The surface covered by the binder combines a short nonpolar helical patch, neighboring loops, and strands carrying aromatic, aliphatic and charged side chains. It belongs to a proteinase inhibitor I42 chagasin domain-containing protein from Herpetosiphon, and the sequence used may represent one domain of that protein.

Target sequence: MACGHSQGAFIPVYPSPAQPRPTLTPYQPMRQDTALIVDLPIAALQPTVYLTMDISQTLQFASSMRDIPLEWNMKFDPLVWDATAQGIPIVSDGVMQADPPATIRLVPQARGSTTMRIFLRYDPCQGCETVWRETHYEITIQ

The starting design was a 78-residue minibinder that met this surface mainly through its third and fourth helices.

Starting sequence: GIEKYAELLKTDLSRDQVIEIANKIIQDIKDNGLDPDEVILEFFQLHKKYVEEFGKDSKPVLYVRIVIGELLKYADQQ

Predicted complex (target, then binder):
């Protein structure tokens, strides 16, 4: 059950919801200008996210979660994506920190289908077991 | 849904008691055929609420984080 209104373009928007609990509605990114914006911890609740975008658009990853101990790592095809964080080029399989969240911007370089994988690491407390989640992004660039 | 657990997580608890609460939530998920990922989303929202209400370093926030960790582990086994 997604939270309602707050201040930003990063807030997920409601599809149609209910009990006995339905399956989670497929994740929908926020669309703002020419960007698709994915809220990383929310999208990570699904094992696979399906995205369709235009080659003139950008893909952005960010986090609406503040003060939660998350890190992420992403694997992407560097022939498909020109990826930056805060204006600095990033490499596939680089570790990225979530606190404060860094916005990652990916500009598509090729049309077609591509798979991206994002691994989240969650450290709930000192002495707690680390939890890993992997989400596959199946992306069609038109 | 999670309101009774949210109230418990605002009290003074040991780590073992917080894990016991997480296990009860997991049992409710099993008993009621709930989607664990929907429940995790509710606790993400509770985390945000408790950071605003009690502060990021508070005990209720720590307890919610521990619960989220247990739920994520359970969901990954499904």
């Amino acid at each position: 059950m997604a939270c309602g209104h707050s201040q930003g373009a990063f807030i997920p928007v409601y599809p149609s919801p209910a009990q006995p609990r339905p399956t989670l509605t497929p994740y929908q990114p926020m669309r703002q200008d020419t960007a698709l914006i994915v809220d990383l911890p929310i999208a990570a609740l699904q094992p696979t996210v399906y995205l369709t975008m235009d080659i003139s658009q950008t893909l952005q990853f960010a986090s609406s979660m503040r003060d939660i101990p998350l890190e992420w790592n992403m694997k992407f095809d560097p022939l498909v994506w020109d990826a930056t964080a805060q204006g600095i080029p990033i490499v596939s399989d680089g570790v990225m920190q979530a606190d404060p969240p860094a916005t990652i911007r990916l500009v598509p370089q090729a049309r077609g289908s591509t798979t991206m994988r994002i691994f989240l690491r969650y450290d709930p407390c000192q002495g707690c077991e680390t939890v890993w989640r992997e989400t596959h992004y199946e992306i069609t660039i038109q | 849904g999670i309101e009774k657990y949210a109230e418990l997580l605002k009290t003074d608890l040991s780590r073992d008691q917080v894990i016991e609460i997480a296990n009860k939530i997991i049992q409710d998920i099993k008993d009621n055929g709930l989607d664990p990922d929907e429940v995790i989303l509710e606790f993400f929202q509770l985390h945000k609420k408790y950071v605003e209400e009690f502060g990021k370093d508070s005990k209720p926030v720590l307890y919610v984080r521990i619960v989220i960790g247990e739920l994520l582990k359970y969901a990954d086994q499904q």

All structures and binding outcomes described here were computed rather than measured. Each step made one substitution in the working design, meaning the best binder up to that point, and was compared against it.

## Step 1: Ile66 to Leu

Predicted affinity for the target fell after Ile66 to Leu. Both side chains, on binder helix 4, rested against target Cys125, but with leucine the neighboring binder Arg65 lost its contact with target Pro124. The branching of isoleucine may fit better beside this target loop, and it was retained.

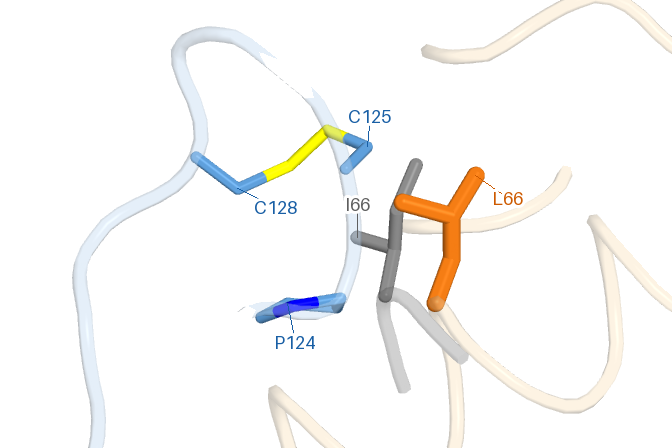
Ile66 to Leu, with the old side chain in gray, the new one in orange, and target Pro124, Cys125 and Cys128 in blue. Only one of the repeated predictions is pictured each time, with dashes for its possible hydrogen bonds; the description keeps to bonds found in a majority of the models.

## Step 2: Glu38 to Ser

Glu38 to Ser was predicted to make the binder neither tighter nor looser. The glutamate on helix 3 lay against target Leu24, whereas serine only grazed target Pro22, Thr23 and Leu24. The original contact apparently contributed little, but with no gain, glutamate stayed.

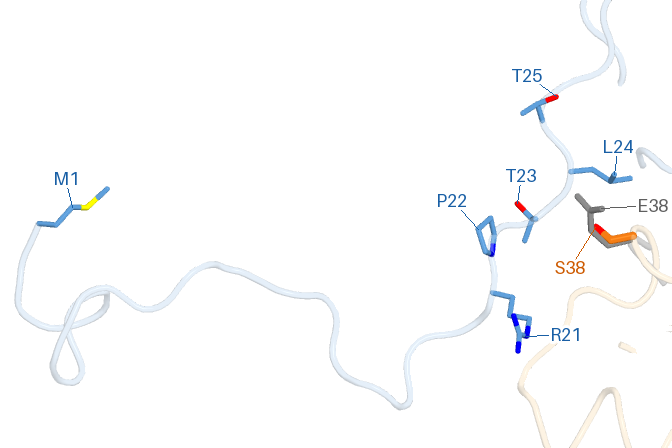
Glu38 to Ser beside target Pro22, Thr23 and Leu24.

## Step 3: Arg65 to Phe

Our model estimated that Arg65 to Phe greatly diminished binding. On helix 4, arginine had hydrogen-bonded to the backbone of target Asp67, packed against target Pro69 and Pro124, and made a backbone hydrogen bond with target Tyr122. The variant could not be placed reliably on the target, so its contacts were unknown. A phenyl ring cannot replace the hydrogen bonding or flexible reach of arginine, which plausibly explains the loss. Arginine was kept.

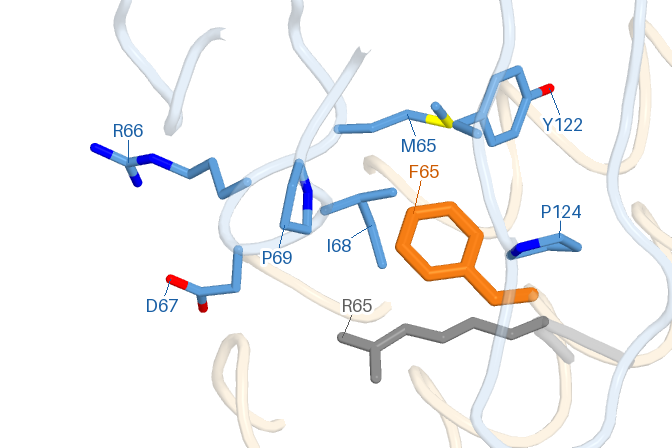
Arg65 to Phe among target Asp67, Pro69, Tyr122 and Pro124.

## Step 4: Lys56 to His

The binder bearing Lys56 to His was expected to stick to the target less well than the working design. Both residues contacted target Asp67 from a binder loop. Histidine is shorter and mostly uncharged at neutral pH, so it probably offered the aspartate less electrostatic attraction. Lysine remained.

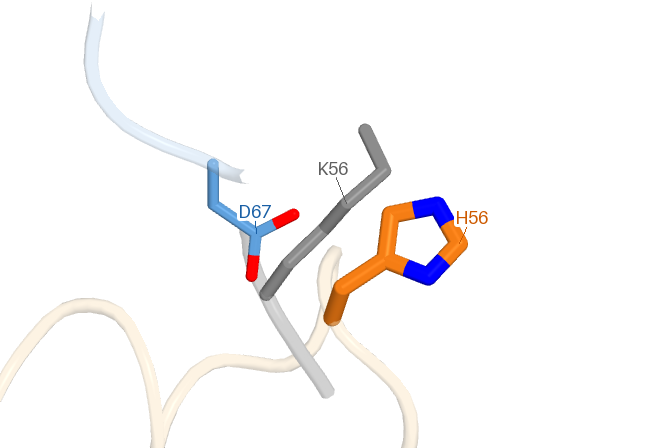
Lys56 to His next to target Asp67.

## Step 5: Arg15 to Lys

Computed affinity was essentially unchanged after Arg15 to Lys. From helix 2, arginine had hydrogen-bonded to the backbone of target Gly127 and leaned on target Cys128, while lysine merely brushed that loop. Elsewhere, binder Asp37 gained a contact with target Leu24. The lost interactions seemed either minor or compensated, and the substitution was not adopted.

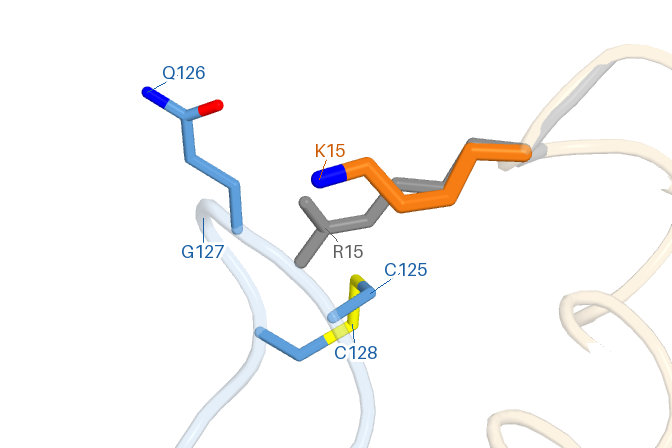
Arg15 to Lys near target Cys125 through Cys128, with the old binder superimposed on the new pose.

## Step 6: Phe44 to Leu

Phe44 to Leu produced a tighter binder in the predictions. Phenylalanine on helix 3 had touched target Pro41, Leu45 and Met65, and leucine kept the contacts with Leu45 and Met65. The contacts alone did not explain the gain, although a smaller aliphatic side chain may settle more easily into this nonpolar patch. Leu44 entered the working design.

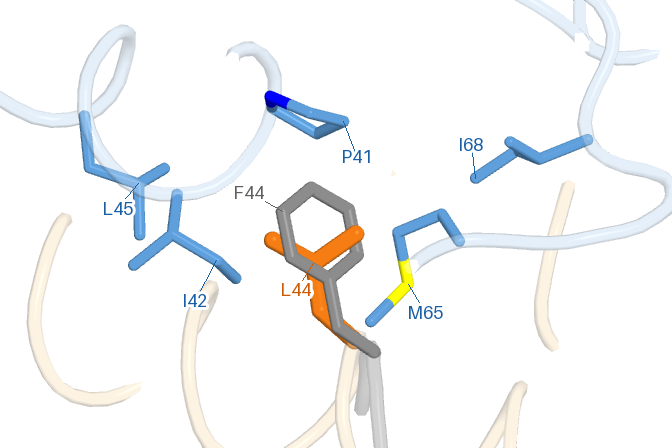
Phe44 to Leu facing target Pro41, Leu45 and Met65.

## Step 7: His47 to Trp

By our model's estimate, His47 to Trp weakened binding. Histidine on helix 3 sat against target Ile68, whereas tryptophan contacted target Met65 and Asp67. Binder Arg15 and Arg65 gained hydrogen bonds to the backbones of target Gln126 and Pro124, respectively. However, Arg65 lost its packing with target Pro69 and its backbone hydrogen bond with target Tyr122, and binder Ile68 also parted from that tyrosine. The bulky indole probably disturbed the seating of helix 4, and histidine was retained.

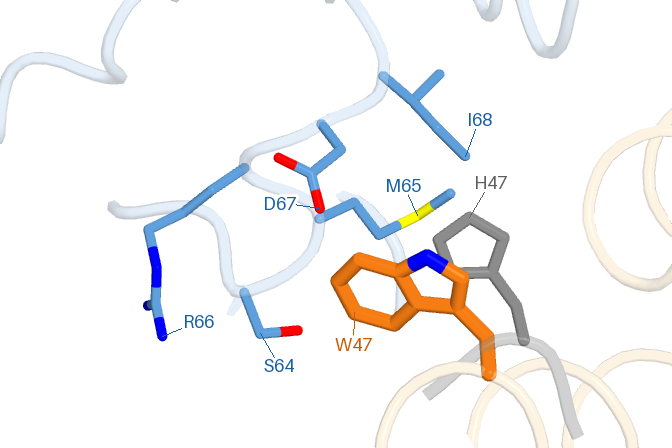
His47 to Trp alongside target Met65, Asp67 and Ile68.

## Step 8: Leu72 to Met

With Leu72 to Met, the binder was predicted to hold the target better than the working design did. Both side chains, on helix 4, packed against target Tyr122, Val131 and Arg133. Since the partners were the same, the gain may reflect the longer, more flexible methionine conforming more closely to these strand residues. Met72 was carried forward with Leu44.

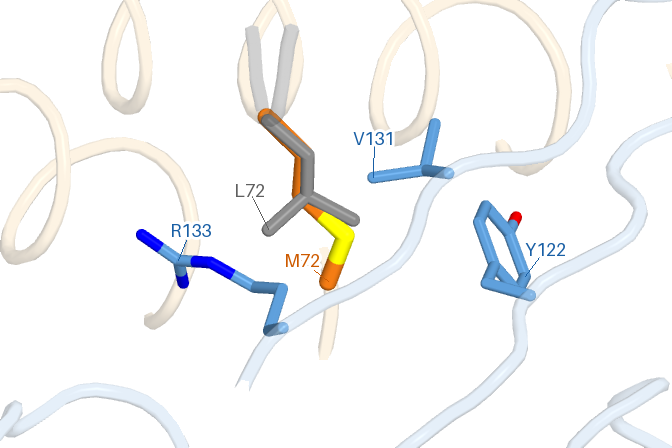
Leu72 to Met against target Tyr122, Val131 and Arg133.

## Step 9: Met72 to Glu

Modelled affinity dropped sharply after Met72 to Glu. Methionine had covered target Tyr122, Val131 and Arg133, and no dependable arrangement of the complex emerged with glutamate. Burying a carboxylate against tyrosine and valine likely cost more than the nearby arginine could repay. Methionine stayed.

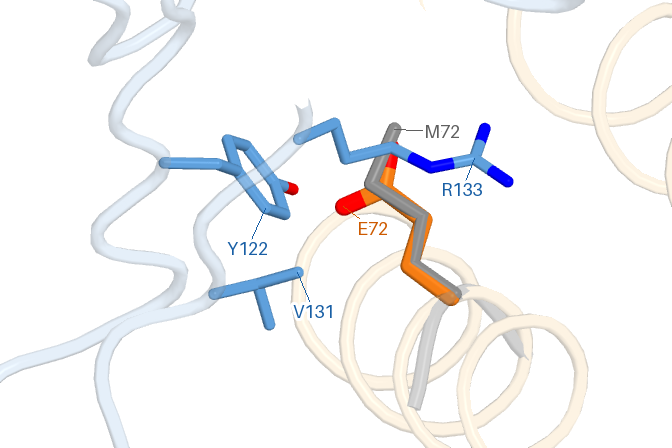
Met72 to Glu by target Tyr122, Val131 and Arg133, with the variant superimposed on the earlier design's pose.

## Step 10: Leu41 to Phe

Leu41 to Phe left the binder about as tight as before, according to the predictions. Either residue reached from helix 3 to target Ile42 and Leu45. This part of the helical patch appeared to accept a larger nonpolar group without rewarding it, and leucine was kept.

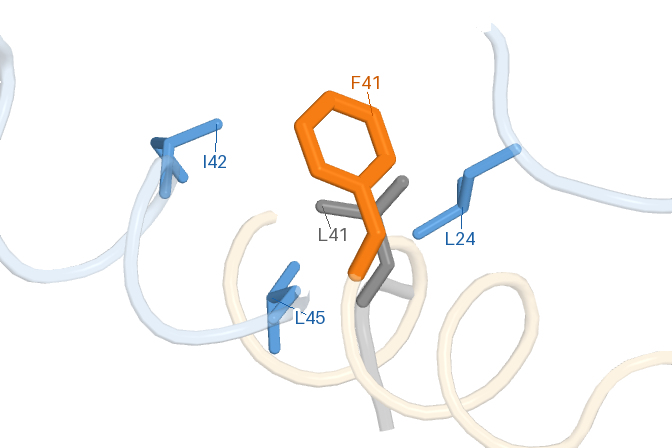
Leu41 to Phe near target Leu24, Ile42 and Leu45.

## Step 11: Asp35 to Asn

Our model estimated that Asp35 to Asn did not appreciably change binding. The aspartate, in a binder loop, touched target Thr23 and hydrogen-bonded to the backbone of target Leu24. Asparagine bonded instead to the backbone of target Pro22 and lay against that proline and Leu24. The exchange was apparently an even one, and aspartate remained.

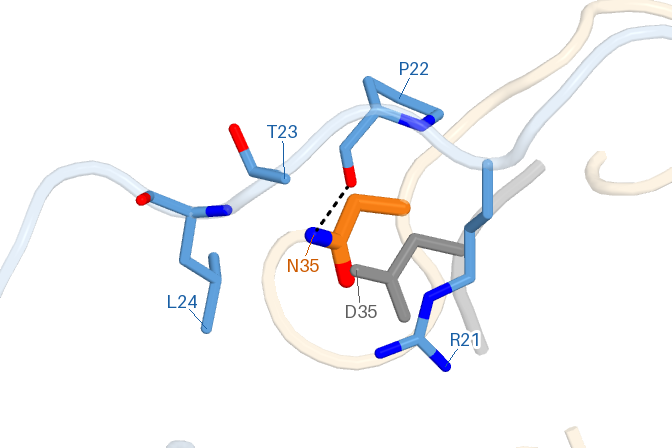
Asp35 to Asn beside target Arg21 through Leu24.

## Step 12: Lys73 to Tyr

The binder carrying Lys73 to Tyr was predicted to stick far worse than the working design. Lysine on helix 4 formed a salt bridge with target Glu129 and packed against target Val131, while tyrosine scarcely met either. Losing both the charge pair and the packing probably accounted for the decline. Lysine was retained.

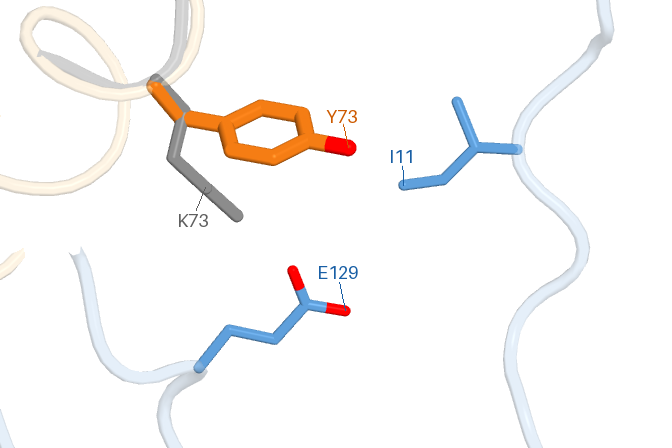
Lys73 to Tyr with target Ile11 and Glu129, the old binder overlaid on the new pose.

## Step 13: Gly69 to Leu

Predicted affinity was reduced after Gly69 to Leu. Glycine on helix 4 made only marginal contact with target Tyr122, Pro124 and Val131. Leucine engaged these residues along with target Cys128 and Glu129, but binder Arg15 lost its hydrogen bond to target Gly127, and binder Asp37 and Ile66 lost contact with target Leu45 and Cys125, respectively. The added bulk may have propped the surfaces apart, so that local gains came at the expense of the wider fit. Glycine stayed.

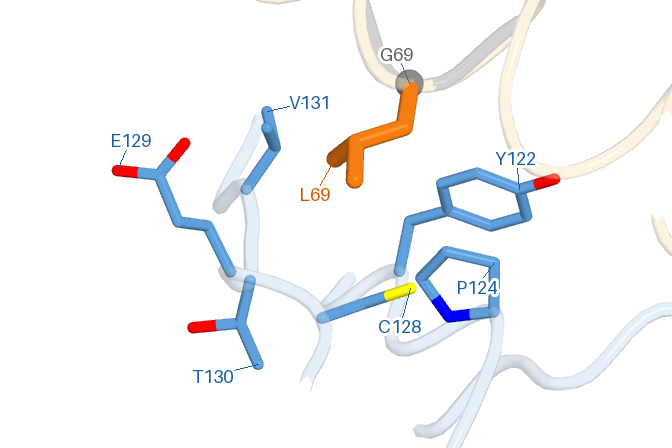
Gly69 to Leu among target Tyr122, Pro124, Cys128, Glu129 and Val131, with the old binder superimposed on the new pose.

## Step 14: Lys48 to Gln

Lys48 to Gln was computed to make the binder tighter. Lysine on helix 3 had only skimmed target Ser64, whereas glutamine packed against target Met65 and hydrogen-bonded to the backbone of target Arg66. Binder Arg15 lost its bond to target Gly127, and binder Leu41 its contact with target Ile42. A neutral amide suits an exposed loop backbone, and the new interactions seemingly outweighed those losses. Gln48 joined Leu44 and Met72 in the working design.

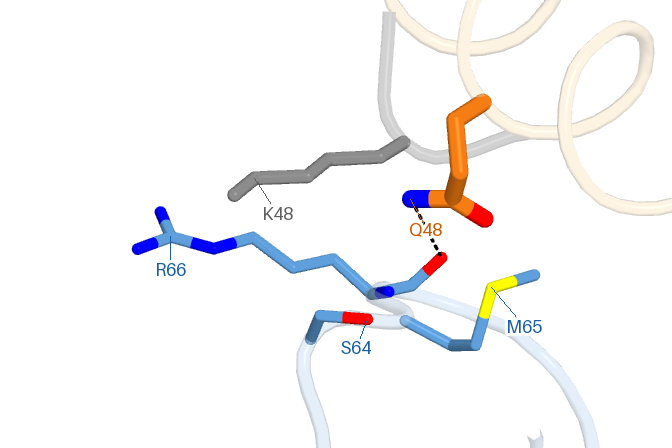
Lys48 to Gln next to target Ser64, Met65 and Arg66.

## Step 15: Leu44 to Tyr

In our model, Leu44 to Tyr had little effect on binding. Tyrosine kept the contacts of leucine with target Leu45 and Met65 and added target Pro41, Ile42 and Ile68, while binder Arg15 lost a hydrogen bond to the backbone of target Gln126. As with phenylalanine, broader coverage by an aromatic ring brought no predicted advantage over leucine, which was kept.

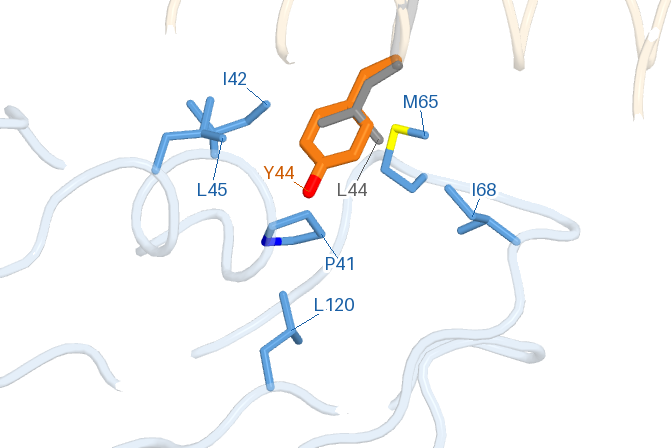
Leu44 to Tyr facing target Pro41, Ile42, Leu45, Met65 and Ile68, with the old binder overlaid on the new pose.

## Step 16: Arg15 to Lys

Bearing Arg15 to Lys, the updated binder was expected to stick about as well as the working design. Arginine now hydrogen-bonded to the backbone of target Gln126, and lysine again made only glancing contact with target Cys125 through Cys128. The repeated result suggested that this bond to the loop mattered little. Arginine remained.

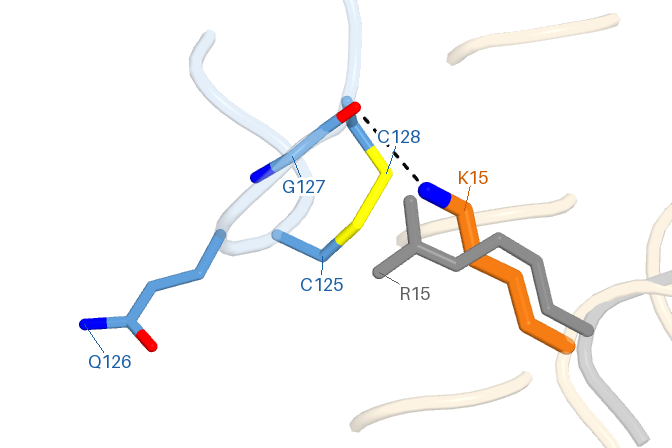
Arg15 to Lys beside target Cys125, Gln126, Gly127 and Cys128.

## Step 17: Asp35 to Ala

Computed affinity stayed roughly level after Asp35 to Ala. By this stage the aspartate hardly reached target Leu24, and alanine rested on target Pro22. Binder Arg15 gained a hydrogen bond to the backbone of target Gly127, and binder Asp37 a contact with target Leu24. These interactions appeared peripheral, and alanine was not adopted.

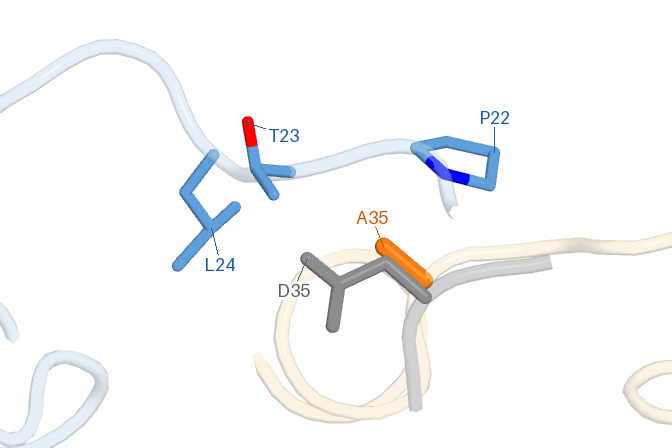
Asp35 to Ala near target Pro22, Thr23 and Leu24.

## The final design

The best design combined Phe44 to Leu, Lys48 to Gln and Leu72 to Met. It was predicted to bind far better than the starting design, and its interface was modelled with confidence.

Final sequence: GIEKYAELLKTDLSRDQVIEIANKIIQDIKDNGLDPDEVILEFLQLHQKYVEEFGKDSKPVLYVRIVIGELMKYADQQ

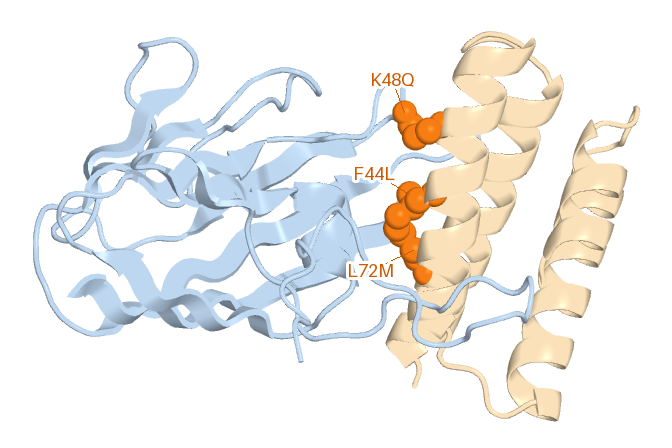
The final complex, with the target in pale blue, the binder in pale orange, and the substituted binder side chains Leu44, Gln48 and Met72 as orange spheres.

## What the target favored

The predictions depended most on binder helix 4. They favored arginine at 65 to bond with the backbone of target Asp67, a flexible nonpolar methionine at 72 over target Tyr122, Val131 and Arg133, and a positively charged lysine at 73 opposite target Glu129. On helix 3, they favored a hydrophobic residue at 44 against target Leu45 and Met65, with leucine ahead of phenylalanine and level with tyrosine, and a neutral amide at 48 for the backbone of target Arg66. Binder Asp37 and Asp76 formed salt bridges with target Arg133, but their importance was not tested.

The largest predicted penalties came from phenylalanine at binder position 65, glutamate at 72 and tyrosine at 73. The predictions also argued against the extra bulk of tryptophan at 47 or leucine at 69, and preferred isoleucine to leucine at 66 and lysine to histidine at 56. Binder positions 15, 35, 38 and 41 tolerated the substitutions tried. Overall, the predictions favored side chains matched to the local shape and charge of the target over those that simply touched more of it.